# Residue replacements in a minibinder against an oxidoreductase dimerisation domain protein

The target was pyridine nucleotide-disulphide oxidoreductase dimerisation domain-containing protein.

Target sequence: MLMDRAIPSAVFSQPPIGQVGLTEEQAVQEYGDIDVFTANFRPLKATLSGLPDRVFMKIIVCAITNRVLGVHMCGEDAAEIIQGIAIAVKAGLTKGDFDATVGIHPTSAEEFVTMRSPTRKIRRPHPPLEGKTDTDVKSPAKV

Starting minibinder: GDDPNVTVVDVYPMPMDADPGVEARALRVAKAFRKLYQRRFRREGLDGYSAVVEYEFHPLSDDETEVEFVVKKKKN

Predicted complex (target, then binder):
Amino acid sequence: MLMDRAIPSAVFSQPPIGQVGLTEEQAVQEYGDIDVFTANFRPLKATLSGLPDRVFMKIIVCAITNRVLGVHMCGEDAAEIIQGIAIAVKAGLTKGDFDATVGIHPTSAEEFVTMRSPTRKIRRPHPPLEGKTDTDVKSPAKV
Amino acid sequence: GDDPNVTVVDVYPMPMDADPGVEARALRVAKAFRKLYQRRFRREGLDGYSAVVEYEFHPLSDDETEVEFVVKKKKN
Repeated sequence: MLMDRAIPSAVFSQPPIGQVGLTEEQAVQEYGDIDVFTANFRPLKATLSGLPDRVFMKIIVCAITNRVLGVHMCGEDAAEIIQGIAIAVKAGLTKGDFDATVGIHPTSAEEFVTMRSPTRKIRRPHPPLEGKTDTDVKSPAKV
Repeated sequence: GDDPNVTVVDVYPMPMDADPGVEARALRVAKAFRKLYQRRFRREGLDGYSAVVEYEFHPLSDDETEVEFVVKKKKN
């Protein structure tokens, strides 16, 4: 459906989980070509205190338009951080808009504006609308 | 490939020396994902589906593991 239904949600577990927008699977289904950015790190508080806590973050981006389609987080402060991010997702901001934002150091949230390289790229094969049987069947196509 | 009943794959690395142990932490996270996705399914008009969360450990070293969580959509 429409991307402007970017509804944020959280579960107040330990660690908490927050998300807004599409899942990776929904984004592939609706947009096809997706870049996925992930980060996994120890937040400064856990590093300074020697605690084993970690933060996982994911940004899902339309590879064609650069629009941020979904943002997911598991870790301390996920609900508060996702609430702020939800405004950006609902407004239809791009990965470029995220990257242009100066991060607040030291925070966990700054990681959402400093992930520069996709962890993976998903490219859904475009089905051919018209194909000739002899040439298309005779030899497997290279990518 | 892509199973239409699989909604999310997330990876959450955990140190092996965590307190509580990695199995207990993974179970807590799995329950949290189930709660989150069950609410999500209701919001998205998928009332006839249950969220089922599975997880698997992928050791990185003697001292670290990753835990992969998969959220599946199971028709009631």

Every structure and effect on binding described here came from computation rather than experiment.

## Round 1: p.Asp10Asn + p.Arg40Leu + p.Arg43Glu

These replacements greatly reduced predicted binding relative to the starting design. On the binder's first strand, Asp10 had formed a salt bridge with target Lys58. On its helix, Arg40 had hydrogen-bonded to target Gln19, Gln26 and the Gly21 backbone, while Arg43 lay against target Ile7. The variant could not be placed reliably. Lost polar contacts were a plausible cause, though no single replacement could be blamed.

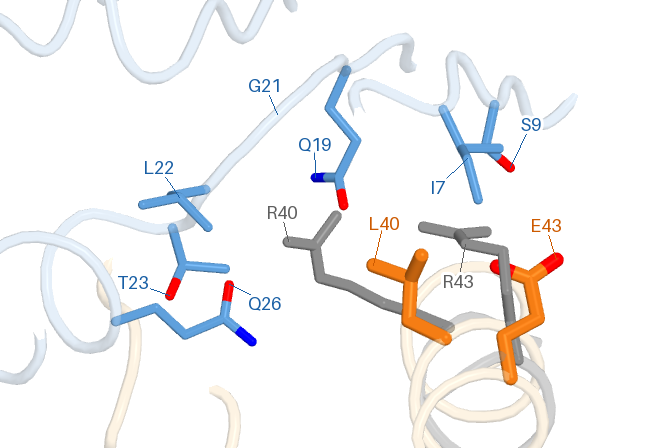
p.Arg40Leu + p.Arg43Glu overlaid on the earlier pose, with old side chains gray, new ones orange, and target residues including Ile7, Gln19 and Gln26 blue. The close-ups each come from a single predicted structure, whose polar contacts are dashed; the text goes by what most predictions agree on, which may be fewer bonds.

## Round 2: p.Ala18Ser + p.Ala32Val + p.Arg40Leu

This variant was a far poorer predicted binder than the start, with no dependable binding position. Binder Ala18, in a loop, had touched target Pro52, and helical Ala32 had touched target Ile17. Leucine could not supply the hydrogen bonds of binder Arg40, but the bulkier valine or polar serine may also have mattered.

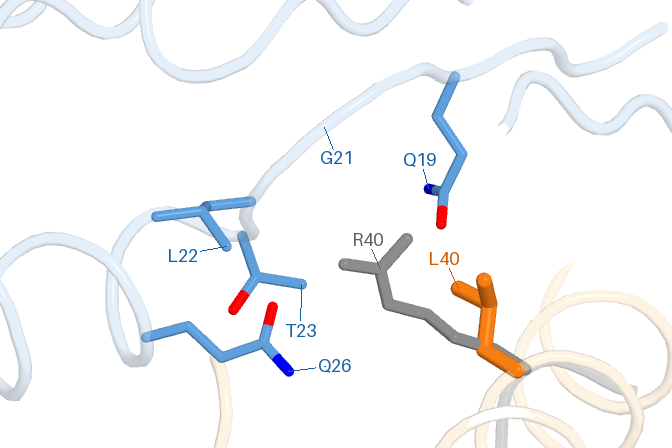
p.Arg40Leu overlaid on the earlier pose, near target Gln19, Gly21 and Gln26.

## Round 3: p.Arg43Lys

With p.Arg43Lys, the modelled interaction got weaker. The binder's arginine had rested against target Ile7, whereas lysine only grazed target Ser9, and binder Arg40 lost its packing against target Thr23. Since the charge was preserved, arginine's reach and flat guanidinium group probably made the difference.

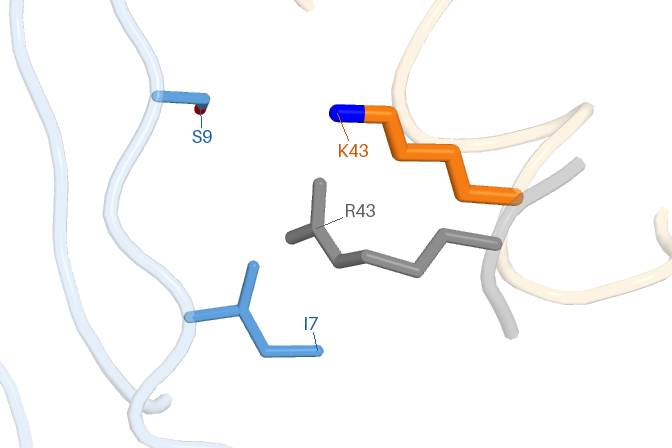
p.Arg43Lys beside target Ile7 and Ser9.

## Round 4: p.Glu44Gln

The p.Glu44Gln replacement reduced predicted binding and left the binder's placement uncertain. Glu44, on the helix, had hydrogen-bonded to target Gln26. Glutamine can also form such bonds, so the charged carboxylate may simply have been the better acceptor.

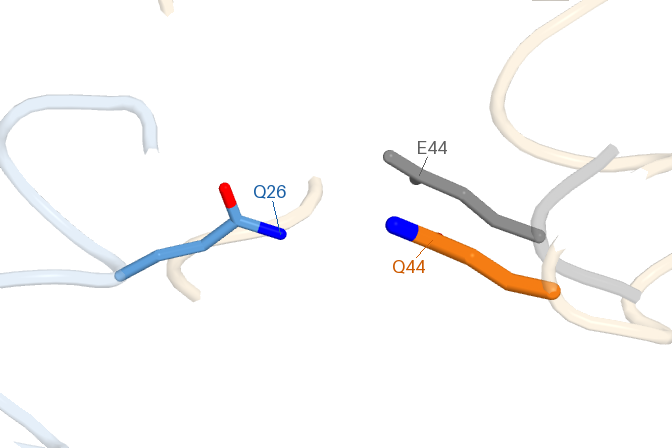
p.Glu44Gln beside target Gln26.

## Round 5: p.Thr7Met

The p.Thr7Met variant was expected to be a much weaker binder. Thr7, on the first strand, had sat against target Thr23 and bonded through its backbone to target Glu25. A long, unbranched side chain may have suited this spot poorly, but no trustworthy complex emerged to confirm that.

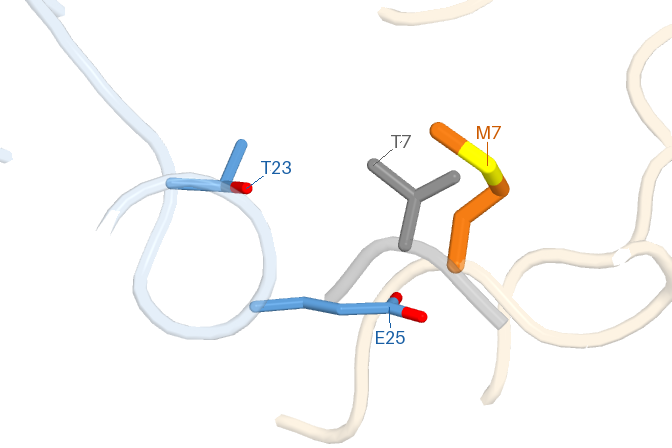
p.Thr7Met beside target Thr23 and Glu25.

## Round 6: p.Thr7Val

Predicted binding was also reduced by p.Thr7Val, though less severely. The binder shifted, valine only brushed target Thr23 and Glu25, and binder Arg40 no longer lay against Thr23. Valine has threonine's branched shape without its hydroxyl, suggesting that both shape and polarity counted.

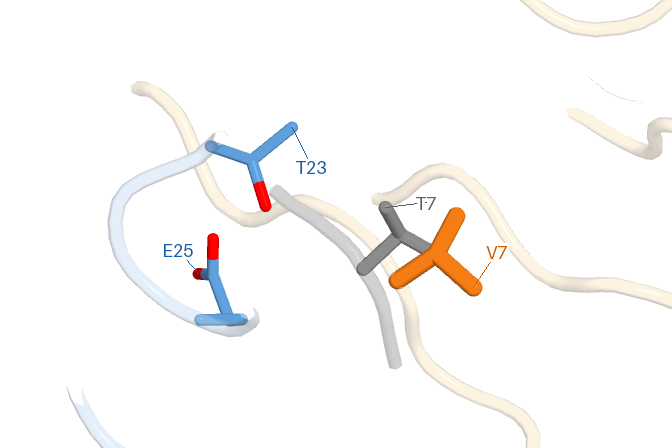
p.Thr7Val beside target Thr23 and Glu25.

## Round 7: p.Asp10Asn + p.Ala18Gly + p.Leu36Gln

The modelled interaction got weaker with this set, and the binder docked differently. Its helical Leu36 had nestled among target Ser9, Ala10, Val11, Ile17 and Gln19, whereas glutamine hydrogen-bonded to Ser9 and the Ala10 backbone. Binder Asn10 exchanged the salt bridge for hydrogen bonds to target Lys58 and His72, and binder Gly18 made no lasting contact. The new bonds apparently did not repay the losses.

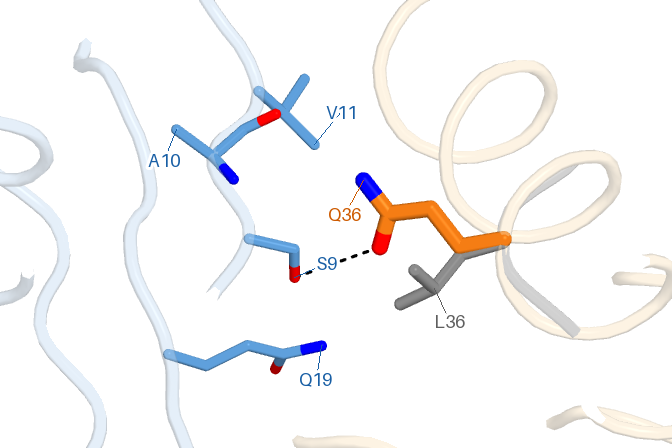
p.Leu36Gln near target Ser9, Ala10, Val11 and Gln19, with the old binder overlaid on the new pose.

## Round 8: p.Ala18Lys + p.Ala32Ser + p.Leu36Ser

This combination gave a poorer predicted binder, so the start remained the running best. In an altered pose, binder Ser32 bonded to the target's Gln14 backbone, Ser36 touched target Ser13, and Lys18 found no steady partner. Small polar residues probably covered the hydrophobic patch at target Val11 and Ile17 less well.

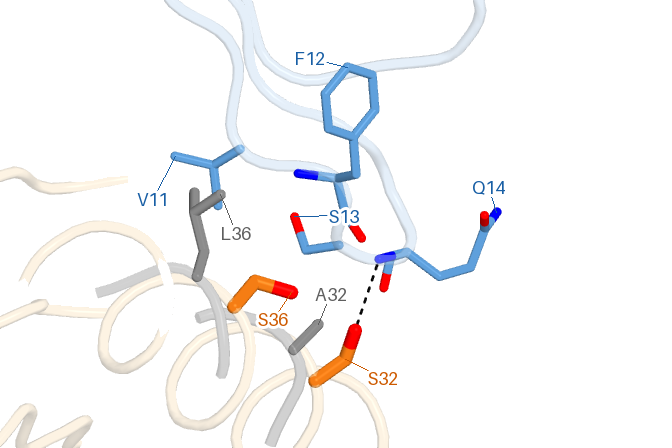
p.Ala32Ser + p.Leu36Ser near target Val11, Ser13 and Gln14, with the old binder overlaid on the new pose.

## Round 9: p.Met14Trp

With p.Met14Trp, predicted binding was greatly improved, and this variant became the running best. Met14, on the first strand, had made no consistent contact. Tryptophan lay against target Pro15, Arg54, Val55, Phe56 and Cys74, a largely hydrophobic surface that plausibly suited its broad ring.

The binder also shifted. Its Val9 gained a backbone-to-backbone hydrogen bond with target Glu24, while its Tyr12 let go of target Arg54. Some of the gain may therefore have come from repositioning the strand.

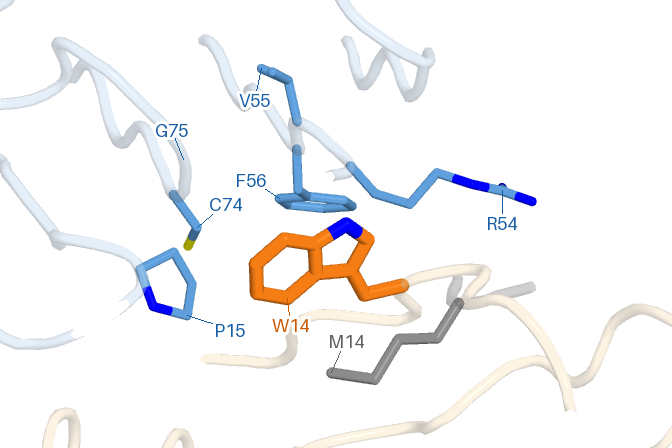
p.Met14Trp near target Pro15, Phe56 and Cys74, with the old binder overlaid on the new pose.

## Round 10: p.Asp10Phe + p.Arg25Lys + p.Tyr37Phe

Against the new running best, these replacements sharply reduced predicted binding, and no pose was convincing. Binder Asp10 had paired with target Lys58, Arg25 had touched target Pro52, and Tyr37 had hydrogen-bonded to target Gln19. The phenylalanines removed a carboxylate and a hydroxyl, probably costing both strand and helix a polar anchor.

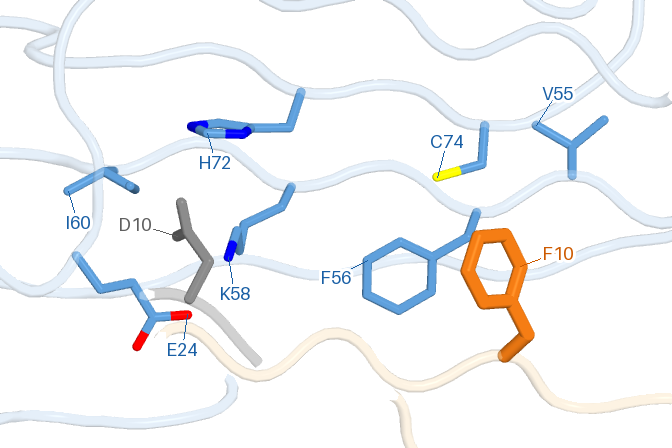
p.Asp10Phe overlaid on the earlier pose, near target Glu24, Phe56, Lys58 and His72.

## Round 11: p.Asp19Ser + p.Arg40Tyr + p.Glu64Asp

The result was a much poorer predicted binder whose position was unresolved. Binder Asp19 had only skimmed target Pro52, but Glu64, on the third strand, had formed a salt bridge with target Arg54. Aspartate may have been too short there, and tyrosine was unlikely to reproduce the hydrogen bonds of binder Arg40.

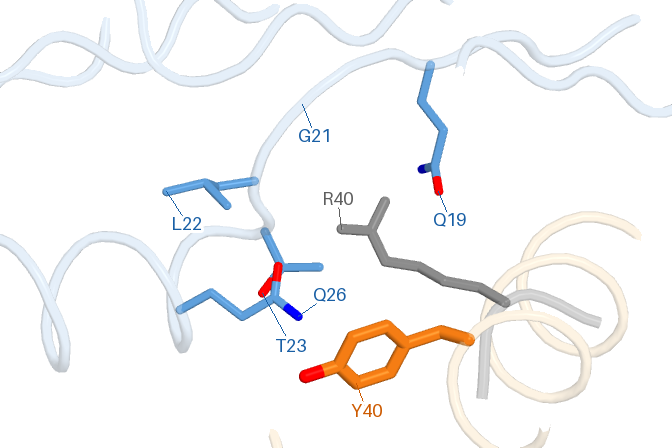
p.Arg40Tyr overlaid on the earlier pose, near target Gln19, Gly21 and Gln26.

## Round 12: p.Pro15Gln + p.Lys35Met + p.Arg39Gln

Here the modelled interaction got far weaker. Binder Pro15 and Lys35 had touched target Asn40 and Val11 respectively, and binder Arg39 had bonded to the target's Ala10 backbone. Glutamine may not have reached that backbone, but without a reliable structure the cause remained open.

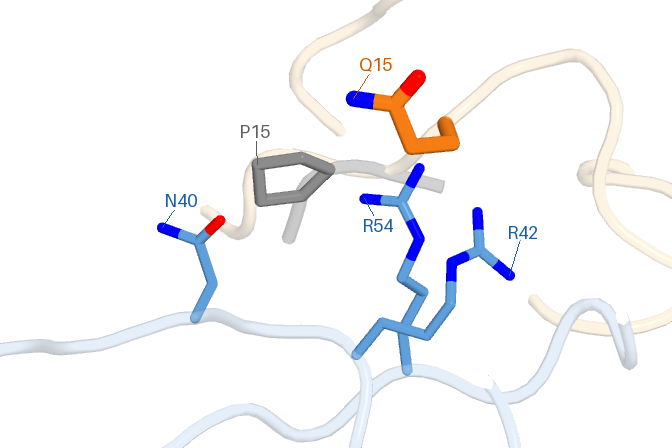
p.Pro15Gln overlaid on the earlier pose, near target Asn40, Arg42 and Arg54.

## Round 13: p.Val9Ile + p.Tyr37Phe + p.Arg40Lys

These conservative replacements greatly reduced predicted binding, leaving no credible pose. Binder Val9 had paired with the backbone of target Glu24 and Glu25, which isoleucine could in principle still do. Binder Tyr37 and Arg40 had both bonded to target Gln19, so losing the hydroxyl and guanidinium together seemed the likelier cause.

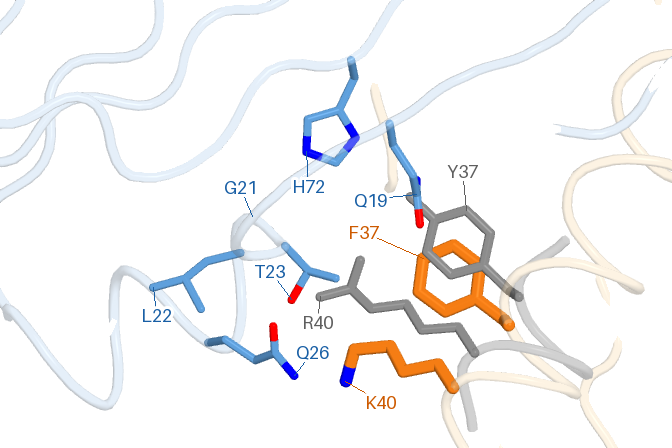
p.Tyr37Phe + p.Arg40Lys overlaid on the earlier pose, near target Gln19, Thr23 and Gln26.

## Round 14: p.Asp2Leu + p.Glu44Lys + p.Lys73Met

This variant was expected to be a far weaker binder, and its docking was uncertain. Binder Asp2 had lacked a regular partner, but Glu44 had bonded to target Gln26 and Lys73 had formed a salt bridge with target Glu25. Reversing one charge and removing the other probably disrupted those contacts.

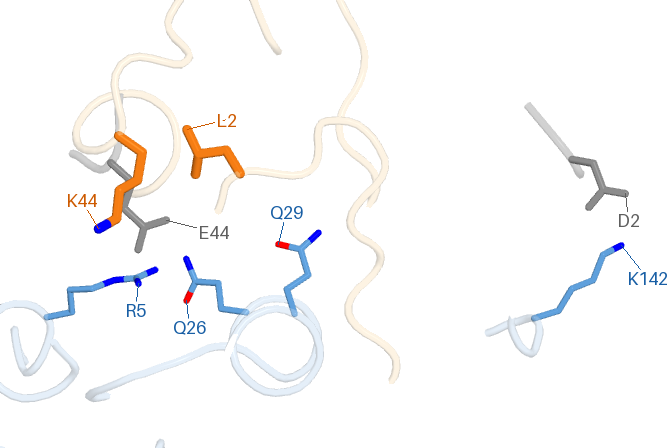
p.Asp2Leu + p.Glu44Lys overlaid on the earlier pose, with target Arg5, Gln26, Gln29 and Lys142.

## Round 15: p.Met16Tyr + p.Tyr37Met + p.Arg39Trp

Predicted binding fell steeply with this set, and no well-defined complex formed in the model. Binder Met16 had made only glancing contact with target Arg54. The helix replacements looked more damaging, since they removed the groups bonding to target Gln19 and the Ala10 backbone.

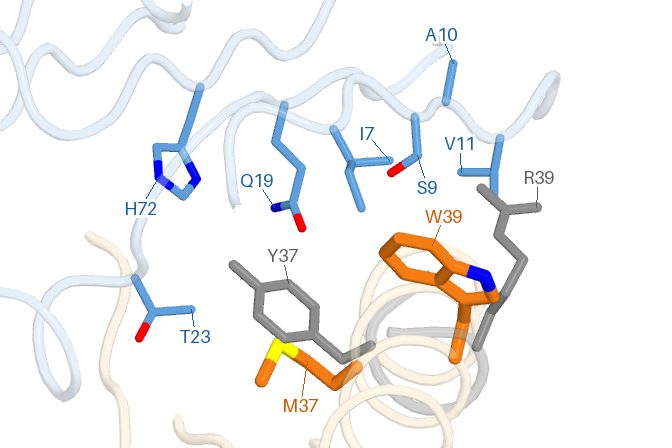
p.Tyr37Met + p.Arg39Trp overlaid on the earlier pose, near target Ser9, Ala10 and Gln19.

## Round 16: p.Trp14Met + p.Pro15Val + p.Glu56Ser

The modelled interaction got stronger, and all three replacements entered the running best. The binder's restored Met14 now touched target Phe56 and Cys74, a smaller patch than tryptophan had covered. Binder Val15 kept proline's contact with target Asn40 and added a backbone hydrogen bond to it, and binder Pro13 gained one too. Binder position 56 had no stable target contact before or after.

Unlike proline, valine has a backbone NH to donate, which offered a plausible explanation, although that replacement was never tested alone.

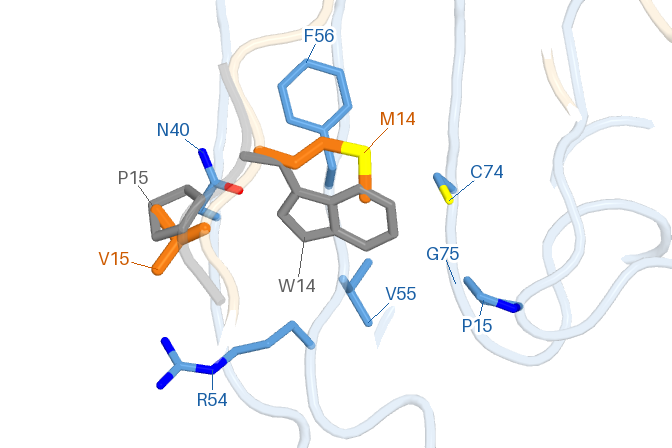
p.Trp14Met + p.Pro15Val near target Asn40, Phe56 and Cys74.

## Round 17: p.Arg28Leu

Predicted binding was essentially unchanged by p.Arg28Leu, which was not kept. Arg28, on the binder's helix, had bonded to the target's Gln14 backbone, whereas leucine made no persistent contact. That bond apparently contributed little.

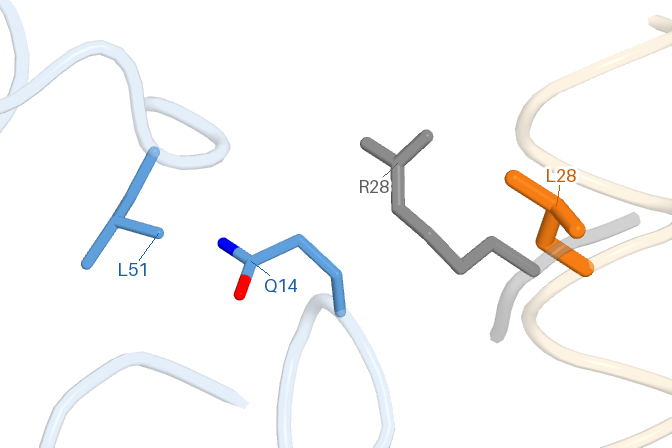
p.Arg28Leu with target Gln14 and Leu51.

## Round 18: p.Val15Glu

The p.Val15Glu replacement left the modelled interaction about as strong, so valine stayed. Glutamate preserved both the packing and the backbone hydrogen bond with target Asn40, suggesting that the main chain mattered more here than the side chain.

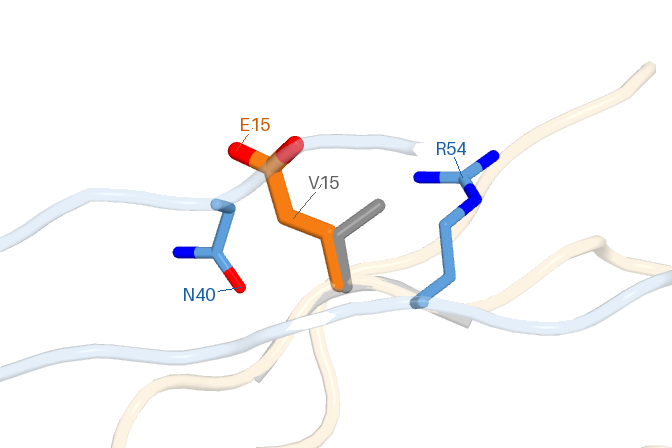
p.Val15Glu near target Asn40 and Arg54.

## The final design and what the predictions favored

The best design came from round 16. It differed from the start by p.Pro15Val + p.Glu56Ser and was a far better predicted binder, with a confidently modelled interface.

Final sequence: GDDPNVTVVDVYPMVMDADPGVEARALRVAKAFRKLYQRRFRREGLDGYSAVVEYSFHPLSDDETEVEFVVKKKKN

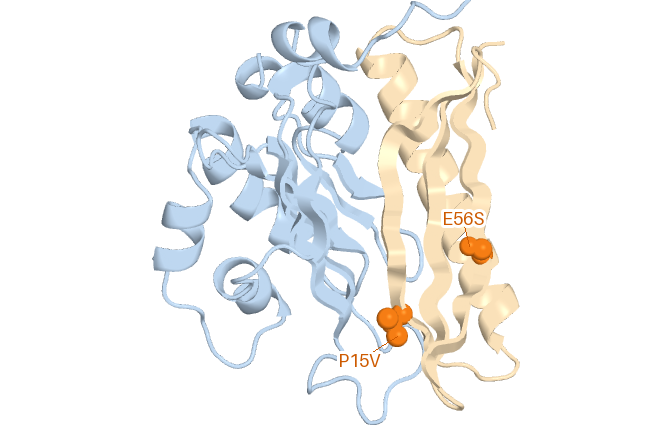
The final complex, with the target pale blue, the binder pale orange and the side chains from p.Pro15Val + p.Glu56Ser as orange spheres.

On the binder's helix, the predictions favored hydrophobic Ala32, Phe33 and Leu36 over target Ile17. Beside them, Tyr37, Arg39, Arg40 and Glu44 supplied hydrogen bonds to target Gln19, Gln26 and nearby backbone, and binder Arg43 reached target Ile7.

Along the first strand, they favored threonine at 7, aspartate at 10 facing target Lys58, and a hydrophobic residue at 14 seated against target Phe56 and Cys74. Backbone bonds linked binder Val9 to target Glu25 and position 15 to target Asn40, with valine or glutamate serving similarly at 15.

The predictions disfavored even mild replacements at binder positions 7, 43 and 44. Making Leu36 polar or replacing Asp10, Tyr37, Arg39 or Arg40 also always accompanied weaker predicted binding, although those positions were only tested in combinations.